The binder in these notes covers one face of a peptidase inhibitor I78 family protein from Pseudomonas, where a helix lies beside strands and loops. The face is rich in acidic side chains, with greasy patches between them.

Target sequence: MDRLTDEQVIDDFQHIIGQKYSQAILHEVQQESGRPVRAGHYGTTDYCPERINLEMDDQDAITGITFG

The helix offers Glu7, Ile10, Asp11, Gln14 and His15. The strands add Glu55, Asp57 and the run from Ile62 to Phe67, and nearby loops contribute Ile17, Gly18, Gln19, Asp46, Tyr47 and Asp58.

The binder is a nanobody, a single antibody domain that binds mainly through three loops, CDR1 to CDR3. Residues are counted straight along each chain, not by an antibody numbering scheme.

Starting binder: EVQLQESGGGLVQAGGSLRLSCAASGSTSGIIMTGWYRQAPGKQREVVAVISKRGKTGYVDSVKGRFTISRDNAKNTVYLQMNSLKPEDTAVYYCNVREGYIKGAQEWGKGTLVTVSS

Co-folded model of the target and the binder:
Amino acid sequence: MDRLTDEQVIDDFQHIIGQKYSQAILHEVQQESGRPVRAGHYGTTDYCPERINLEMDDQDAITGITFG
Amino acid sequence: EVQLQESGGGLVQAGGSLRLSCAASGSTSGIIMTGWYRQAPGKQREVVAVISKRGKTGYVDSVKGRFTISRDNAKNTVYLQMNSLKPEDTAVYYCNVREGYIKGAQEWGKGTLVTVSS
């Protein structure tokens, strides 16, 4: 399994921060990282150490990347 | 714990430039990302620019090409060079650091006011 580490995800995807969220961005992060991705609206309360979380503001701009 | 001190804000005419500084002190070795955020009156805080531990950057589209984030590791200081300033850039600018990879592991500065007059 060729999954990116948390640090690699931060470095490889720093450029998406400040951009407007889209499904294309989510798909790219998921495909390139090998990890599940959640953005903005949290439909569950589970903790998933593999998951990448895209933080978003009320204008749908990506404001940060967290994990879990 | 990390403490952040912003400086460099002020009043400037449209088209002008300012350089903001964010000096970090305390337990800074755990910082993985530093960023500038801003909040205009009556609006929510928005991201402006971010820089990772390895120097990778991101910008909101409205500042791309005008603002540059950079870091001096020897001084534990991150800069925001703001060129071609516009009245809509008027806001309190906050420095933010993330000290780990989990949500909520972050520290904010007190903010520095930037006012751009037309």
């Amino acid at each position: 399994m060729d999954r990116l580490t948390d640090e690699q995800v931060i470095d490889d995807f720093q450029h998406i921060i400040g951009q407007k969220y889209s499904q294309a961005i989510l798909h790219e992060v998921q495909q390139e990282s090998g990890r599940p991705v959640r953005a903005g609206h949290y439909g569950t309360t589970d903790y998933c150490p593999e998951r990448i979380n895209l933080e978003m503001d009320d204008q749908d701009a990506i404001t940060g990347i967290t994990f879990g | 714990e990390v403490q952040l001190q912003e400086s460099g804000g002020g009043l400037v005419q449209a088209g002008g430039s300012l350089r903001l500084s964010c000096a970090a002190s305390g337990s800074t070795s755990g910082i993985i990302m530093t960023g500038w955020y801003r909040q205009a009156p009556g609006k929510q805080r928005e991201v402006v620019a971010v820089i990772s531990k390895r120097g990778k950057t991101g910008y909101v589209d409205s500042v791309k090409g005008r603002f540059t984030i950079s870091r001096d590791n020897a001084k534990n200081t991150v800069y925001l060079q703001m060129n071609s300033l516009k009245p809509e850039d008027t806001a309190v600018y906050y420095c933010n650091v993330r000290e780990g990879y989990i949500k909520g592991a972050q520290e904010w500065g007190k903010g520095t006011l930037v006012t751009v007059s037309s």

In the starting model, the binder's Lys53 and Arg54 (CDR2) form salt bridges with the target's Glu7, and its Arg98 (CDR3) forms one with the target's Glu55. Its Ser52 (CDR2) hydrogen-bonds to the target's Asp11. Uncharged contacts fill in around these, including the binder's Val50 against the target's Gln14 and Ile17.

All structures and outcomes here are a prediction model's reading of the interface; nothing has been measured at the bench. Each mutant is built on the incumbent, the best design so far, and compared with it.

## Mutant 1: p.Gly58Ala

Gly58 sits in the binder's CDR2 and only grazes the target's Gln14, His15 and Ile17. The replacement adds a single methyl group.

Predicted binding is greatly reduced, and the starting design remains the incumbent. The model no longer places the complex with confidence, so there are no new contacts to read. A likely reason is that this tight spot has no room for even a small side chain.

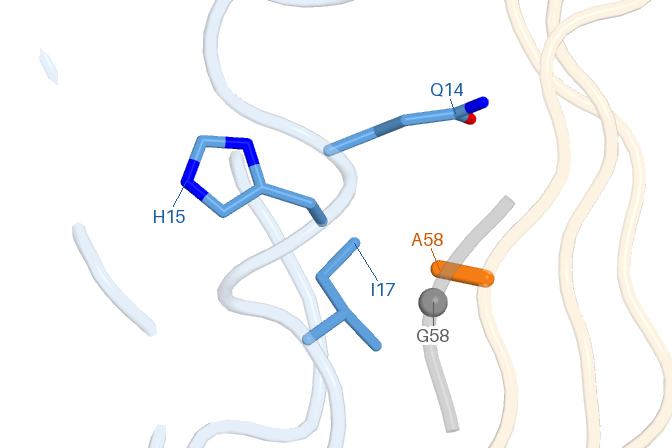
Close-up of p.Gly58Ala, with the old side chain in gray, the new one in orange, and the target's Gln14, His15 and Ile17 in blue. Only one of the repeated predictions is pictured each time, with dashes for its possible hydrogen bonds; a bond that most other predictions lack is treated as absent in the text.

## Mutant 2: p.Met33Tyr

Met33, in CDR1, rests against the target's Gln14. The replacement exchanges a flexible, greasy side chain for an aromatic one with a hydroxyl group.

The modelled interface improves, and this mutant becomes the incumbent. Tyr33 now contacts the target's Ile10, Gln14 and Ile17, and its side chain hydrogen-bonds to the backbone of the target's Ile65. Tyrosine probably suits this mixed surface because its ring can cover greasy residues while its hydroxyl satisfies a polar group.

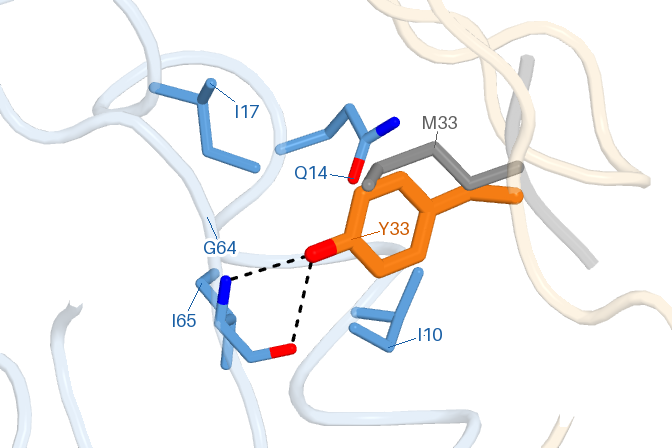
Close-up of p.Met33Tyr with the target's Ile10, Gln14, Ile17, Gly64 and Ile65.

## Mutant 3: p.Gly58Pro + p.Tyr101Val

Gly58 still makes only light contact with the target's Gln14, His15 and Ile17. Tyr101, in CDR3, lies against the target's Asp6. One replacement puts a rigid ring in CDR2; the other trims an aromatic side chain in CDR3.

This pair is computed to be strongly unfavorable, so the Tyr33 design stays the incumbent. No reliable placement emerges for either new residue. Proline is bulkier than glycine, which fits the idea that position 58 is tight, but the pair cannot show how much Val101 contributes.

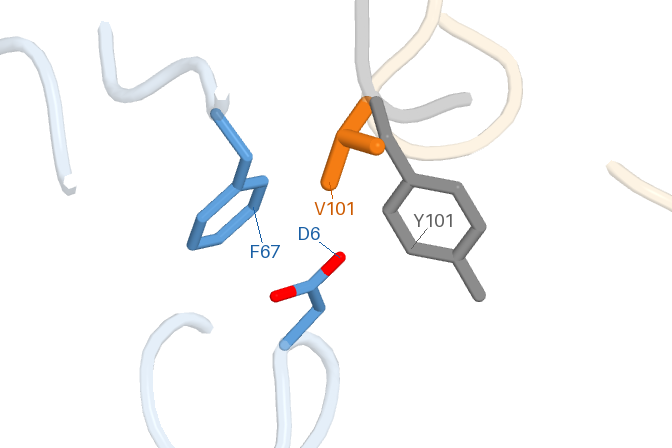
Close-up of p.Tyr101Val, laid onto the earlier design's pose, with the target's Asp6 and Phe67.

## Mutant 4: p.Val50Phe + p.Lys56Glu

Both residues belong to CDR2. Val50 fits against the target's Gln14 and Ile17, while Lys56 lies along the target's Asp11 and Gln14. The replacements enlarge the first side chain and reverse the charge of the second.

The double mutant is far less likely to bind, by the model, and the incumbent is kept. The predicted complex loses its definition, leaving no contacts to compare. Glu56 would put a negative charge near the target's acidic Asp11, a plausible source of repulsion, though Phe50 may be equally to blame.

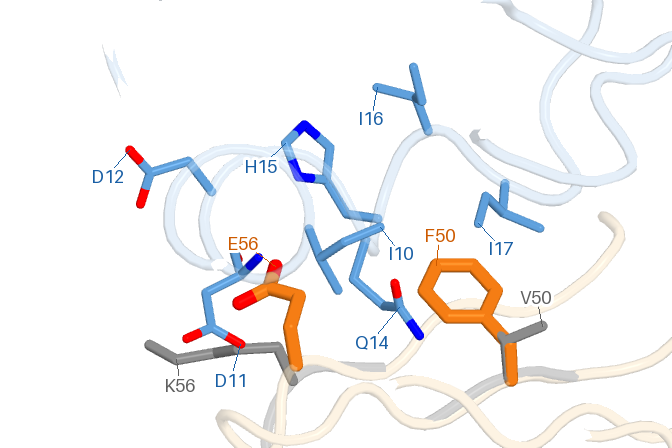
Close-up of p.Val50Phe and p.Lys56Glu, laid onto the earlier design's pose, with target residues including Ile10, Asp11, Gln14 and Ile17.

## Mutant 5: p.Ile51Pro + p.Arg54Tyr

Ile51, in CDR2, just brushes the target's Gln14. Arg54, in the same loop, now forms its salt bridge with the target's Asp11 and rests against it too. The replacements introduce a proline and remove a positive charge.

It is expected to be a much weaker binder than the incumbent, which carries on unchanged. The model cannot settle on an arrangement for this interface. Tyrosine cannot replace arginine's charge beside an aspartate, but proline's effect on the loop is mixed into the same result.

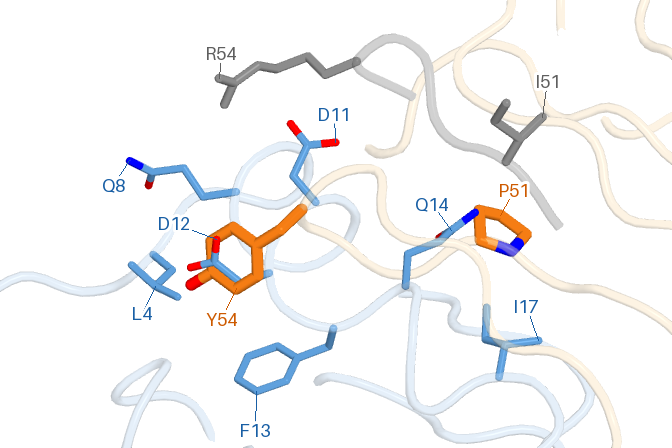
Close-up of p.Ile51Pro and p.Arg54Tyr, laid onto the earlier design's pose, with target residues including Gln8, Asp11, Gln14 and Ile17.

## Mutant 6: p.Gly104Asn

Gly104, in CDR3, has no lasting contact with the target. The replacement gives this position a polar side chain.

By the model, this mutant is more likely to bind, and it takes over as the incumbent, carrying both Tyr33 and Asn104. Asn104 settles against the target's Thr66. The gain probably comes from giving a bare position a side chain long enough to reach a polar neighbor.

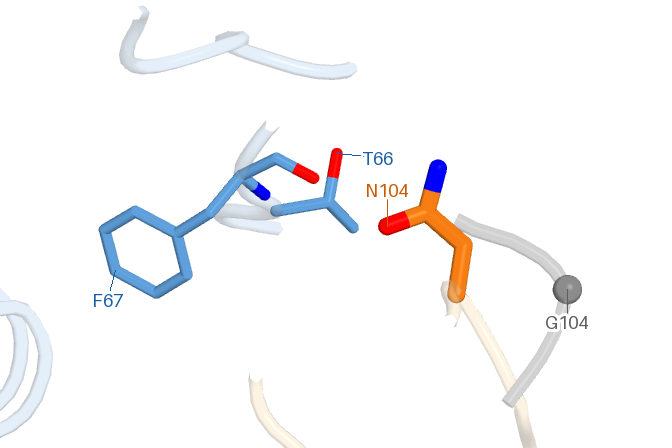
Close-up of p.Gly104Asn with the target's Thr66 and Phe67.

## Mutant 7: p.Tyr101Glu + p.Asn104Glu

Tyr101 touches the target's Asp6, Glu7 and Phe67, and Asn104 touches the target's Thr66. Both replacements bring a negative charge into CDR3.

Predicted binding is essentially unchanged, so the incumbent stays in place. Glu101 holds no lasting contact, while Glu104 hydrogen-bonds to the target's Asn53. That new bond may offset what is lost, but the two effects are not separated.

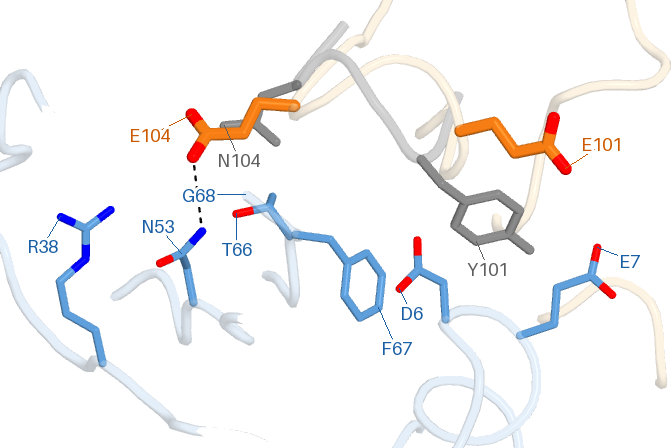
Close-up of p.Tyr101Glu and p.Asn104Glu with target residues including Asp6, Glu7, Asn53, Thr66 and Phe67.

## Mutant 8: p.Gly58Ala

This replacement returns, now alongside Tyr33 and Asn104. Gly58 has the same light touch on the target's Gln14, His15 and Ile17 as before.

The modelled interface deteriorates badly, and the incumbent holds. Once more the model offers no dependable pose. The repeat suggests that the intolerance at position 58 does not depend on the residues at 33 and 104.

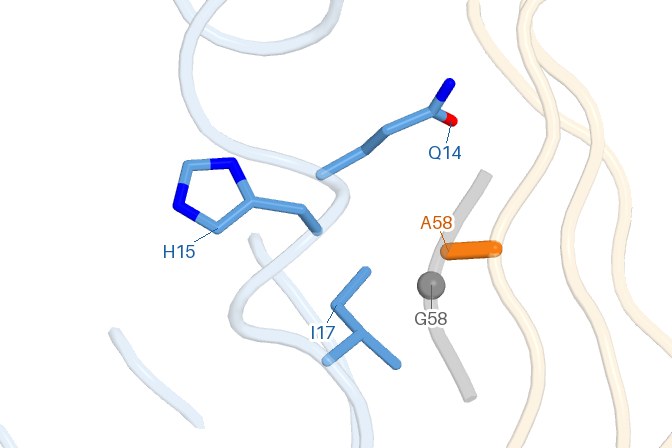
Close-up of p.Gly58Ala in the newer background, with the target's Gln14, His15 and Ile17.

## Mutant 9: p.Arg54Ser + p.Tyr59Leu

Arg54 pairs with the target's Asp11 through a salt bridge and close contact. Tyr59, at the far end of CDR2, lightly meets the target's Ile17 and Gly18. The replacements shorten the first side chain and take the hydroxyl from the second.

A much weaker binder is expected, and the incumbent does not change. Ser54 still hydrogen-bonds to the target's Asp11, but Leu59 finds no steady partner. Nearby, the binder's Tyr33 and Val50 lose the target's Gln14, while Val47 gains Ile17 and the backbone of Gly58 hydrogen-bonds to Gln14. Serine has no charge with which to keep the salt bridge, a likely part of the loss, though Leu59 may share in it.

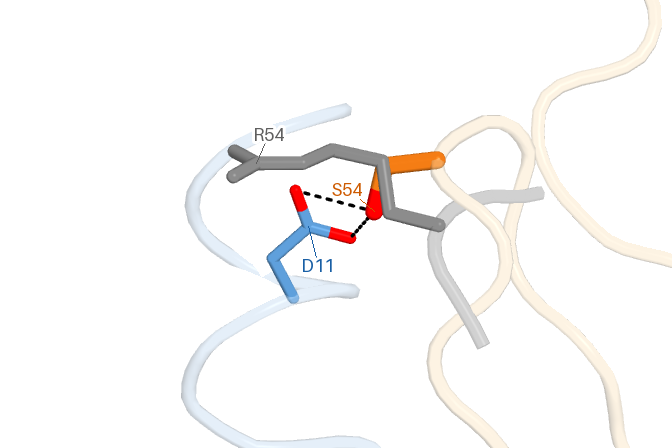
Close-up of p.Arg54Ser with the target's Asp11.

## Mutant 10: p.Arg98Ser

Arg98, in CDR3, forms a salt bridge with the target's Glu55. The replacement is short and uncharged, and it is the only edit here.

It is computed to be highly unfavorable, leaving the incumbent as it was. The model loses confidence in the whole arrangement. Serine cannot supply the positive charge that answers Glu55, which makes Arg98 look like an anchor.

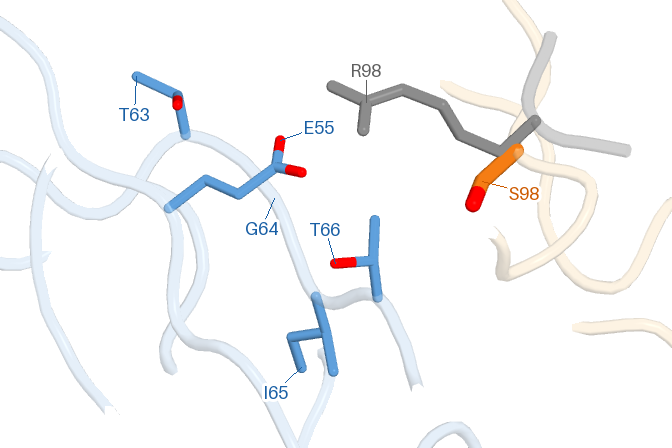
Close-up of p.Arg98Ser with the target's Glu55, Thr63, Gly64, Ile65 and Thr66.

## Mutant 11: p.Ile32Leu + p.Thr57His

Ile32, in CDR1, just reaches the target's Ile10. Thr57, in CDR2, skims the target's Gln14 and His15. One replacement keeps the size and greasiness but changes the branching; the other installs an aromatic ring.

The pair is expected to be a stronger binder and becomes the incumbent, so Leu32 and His57 join Tyr33 and Asn104. Leu32 now nestles against the target's Ile10 and Phe67, a greasy match, whereas His57 touches only what Thr57 did. The contacts point toward Leu32, but neither replacement was tested alone.

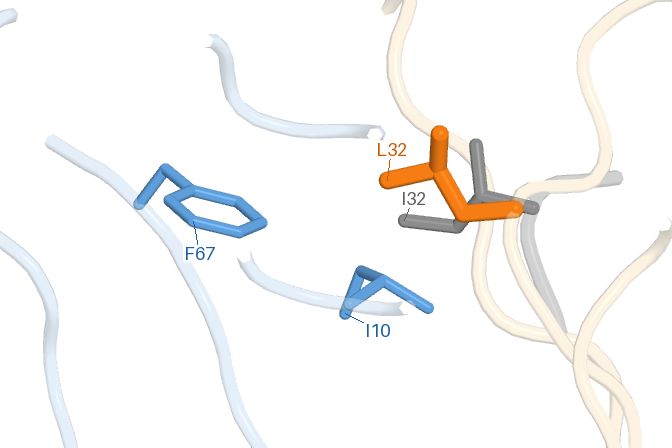
Close-up of p.Ile32Leu with the target's Ile10 and Phe67.

## Mutant 12: p.Val50Leu

Val50 lies against the target's Gln14 and Ile17. The replacement is also greasy, and only one carbon larger.

Binding is predicted to be far weaker, and the incumbent survives. Leu50 keeps Ile17 but loses Gln14. The binder's Tyr33 loses its contacts with both of those target residues, while Val47 gains one with Ile17. The extra bulk probably disturbs a snug fit that includes Tyr33.

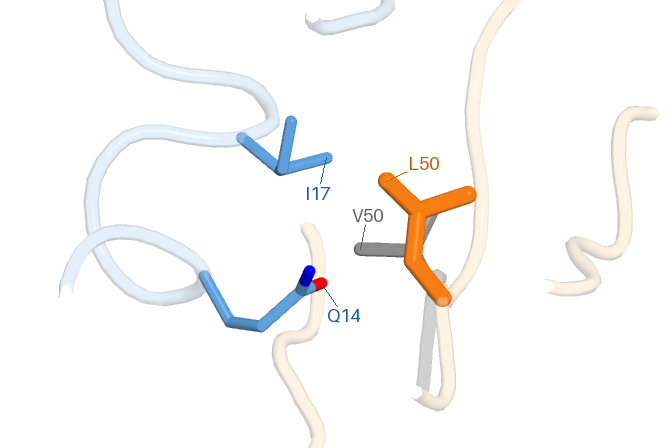
Close-up of p.Val50Leu with the target's Gln14 and Ile17.

## Mutant 13: p.Ser52Arg

Ser52, in CDR2, hydrogen-bonds to the target's Asp11. The replacement is long and positively charged, in a neighborhood with several acids.

By the model, this mutant is far less likely to bind, and the incumbent remains. No trustworthy pose comes back. Since a positive charge ought to suit Asp11, size is the likelier problem.

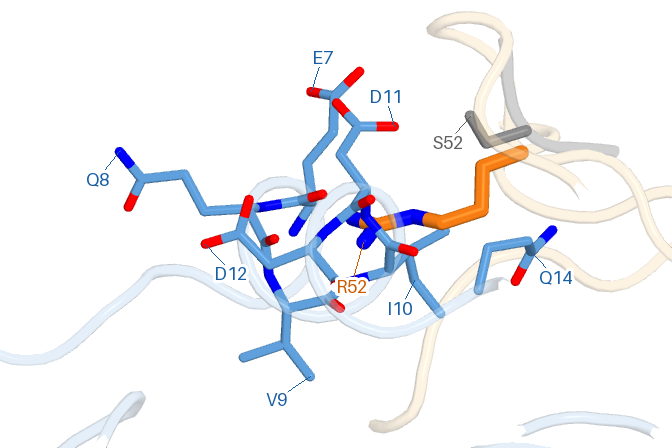
Close-up of p.Ser52Arg, laid onto the earlier design's pose, with target residues including Glu7, Ile10, Asp11 and Gln14.

## Mutant 14: p.Lys56Trp + p.Arg98Tyr

Lys56 lies along the target's Asp11 and Gln14, and Arg98 holds its salt bridge with the target's Glu55. Both replacements trade a positive charge for an aromatic ring.

The modelled interface deteriorates severely, so the incumbent is retained. Neither new side chain can be placed with assurance. Tyr98, like Ser98 earlier, cannot form the salt bridge with Glu55; the share owed to Trp56 stays unknown.

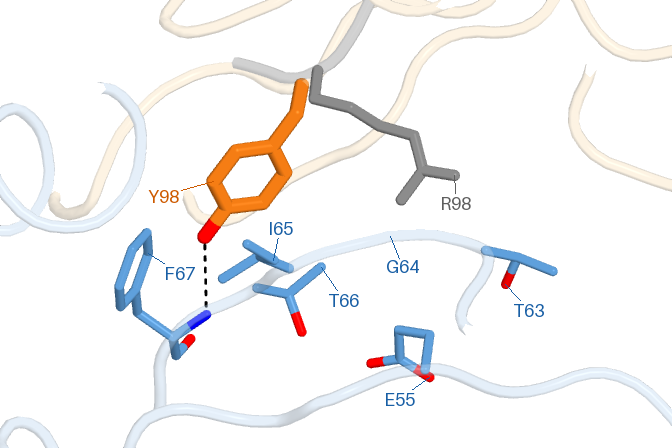
Close-up of p.Arg98Tyr with target residues including Glu55, Thr63, Ile65 and Phe67.

## Mutant 15: p.Tyr33Arg + p.His57Asn

Tyr33 contacts the target's Ile10, Gln14 and Ile17 and hydrogen-bonds to the backbone of Ile65. His57 lightly touches the target's Gln14 and His15. The replacements swap an aromatic ring for a charged chain, and another ring for a small polar group.

Predicted binding is sharply reduced, and the incumbent is unaffected. The interface no longer resolves into a clear model. Arginine lacks the ring that covers the target's greasy residues, a probable factor, although Asn57 changes at the same time.

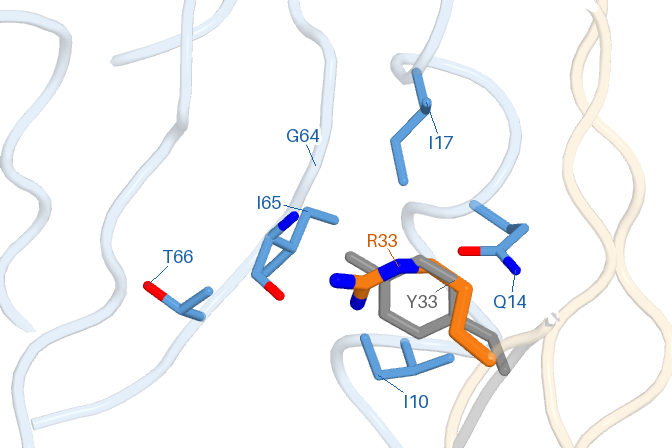
Close-up of p.Tyr33Arg, laid onto the earlier design's pose, with target residues including Ile10, Gln14, Ile17 and Ile65.

## Mutant 16: p.Ser52Asn

Ser52 again starts with its hydrogen bond to the target's Asp11. The replacement is polar too, but somewhat larger.

This one is computed to be unfavorable, and the incumbent stands. Asn52 keeps the hydrogen bond to Asp11 and even adds contact with the target's Ile10, so the contacts do not explain the loss. Along with Arg52, it hints that larger side chains are unwelcome here.

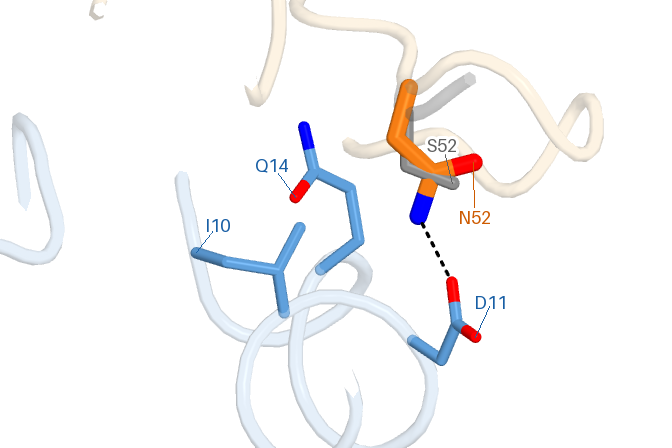
Close-up of p.Ser52Asn with the target's Ile10, Asp11 and Gln14.

## The final design

The overall best is the design from mutant 11. It differs from the start by p.Ile32Leu + p.Met33Tyr + p.Thr57His + p.Gly104Asn, and it is predicted to be a far stronger binder than the starting design, with a confidently modelled interface.

Final binder: EVQLQESGGGLVQAGGSLRLSCAASGSTSGILYTGWYRQAPGKQREVVAVISKRGKHGYVDSVKGRFTISRDNAKNTVYLQMNSLKPEDTAVYYCNVREGYIKNAQEWGKGTLVTVSS

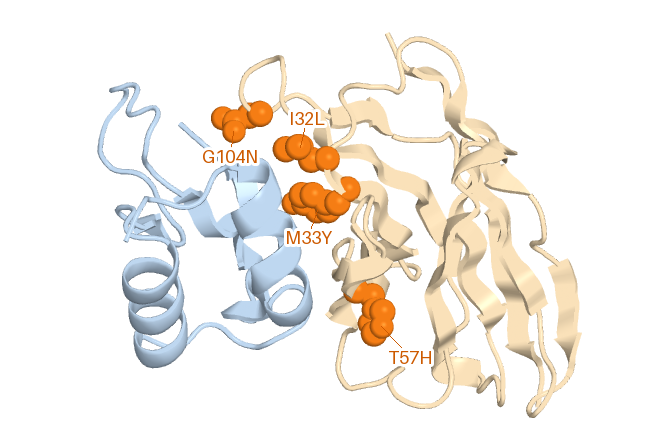
The whole final complex, with the target in pale blue, the binder in pale orange, and side chains that differ from the start as orange spheres.

## What this target wants from a binder

The predictions favor positive charge facing the target's acids. Arg98 has the clearest case: it pairs with Glu55, and serine alone at that position is strongly unfavorable. Arg54 beside Asp11 and Lys56 beside Asp11 and Gln14 follow the same logic, but their replacements always came with another edit, so their individual weight is uncertain. Lys53 pairs with Glu7 and was never varied.

Between the charges, the model prefers well-fitted uncharged side chains. At position 33, tyrosine does better than methionine, covering Ile10, Gln14 and Ile17 while bonding to the backbone of Ile65. Leucine at 32 appears to suit Ile10 and Phe67, though it arrived together with His57. Valine at 50 fits Gln14 and Ile17, and even leucine is predicted to be much worse.

Small residues matter as well. Position 58 favors glycine, since alanine fails in two backgrounds. Position 52 favors serine, which bonds to Asp11; asparagine and arginine both do worse.

The tip of CDR3 looks more forgiving. Asparagine at 104 is an improvement over glycine, yet the double change to glutamate at 101 and 104 leaves the prediction about level.

For the next design, the predictions favor keeping Arg98, Tyr33, Val50, Ser52 and Gly58. They advise against adding bulk at 50, 52 or 58, removing the charge at 98, or placing negative charge near Asp11, with the last point resting on a double mutant.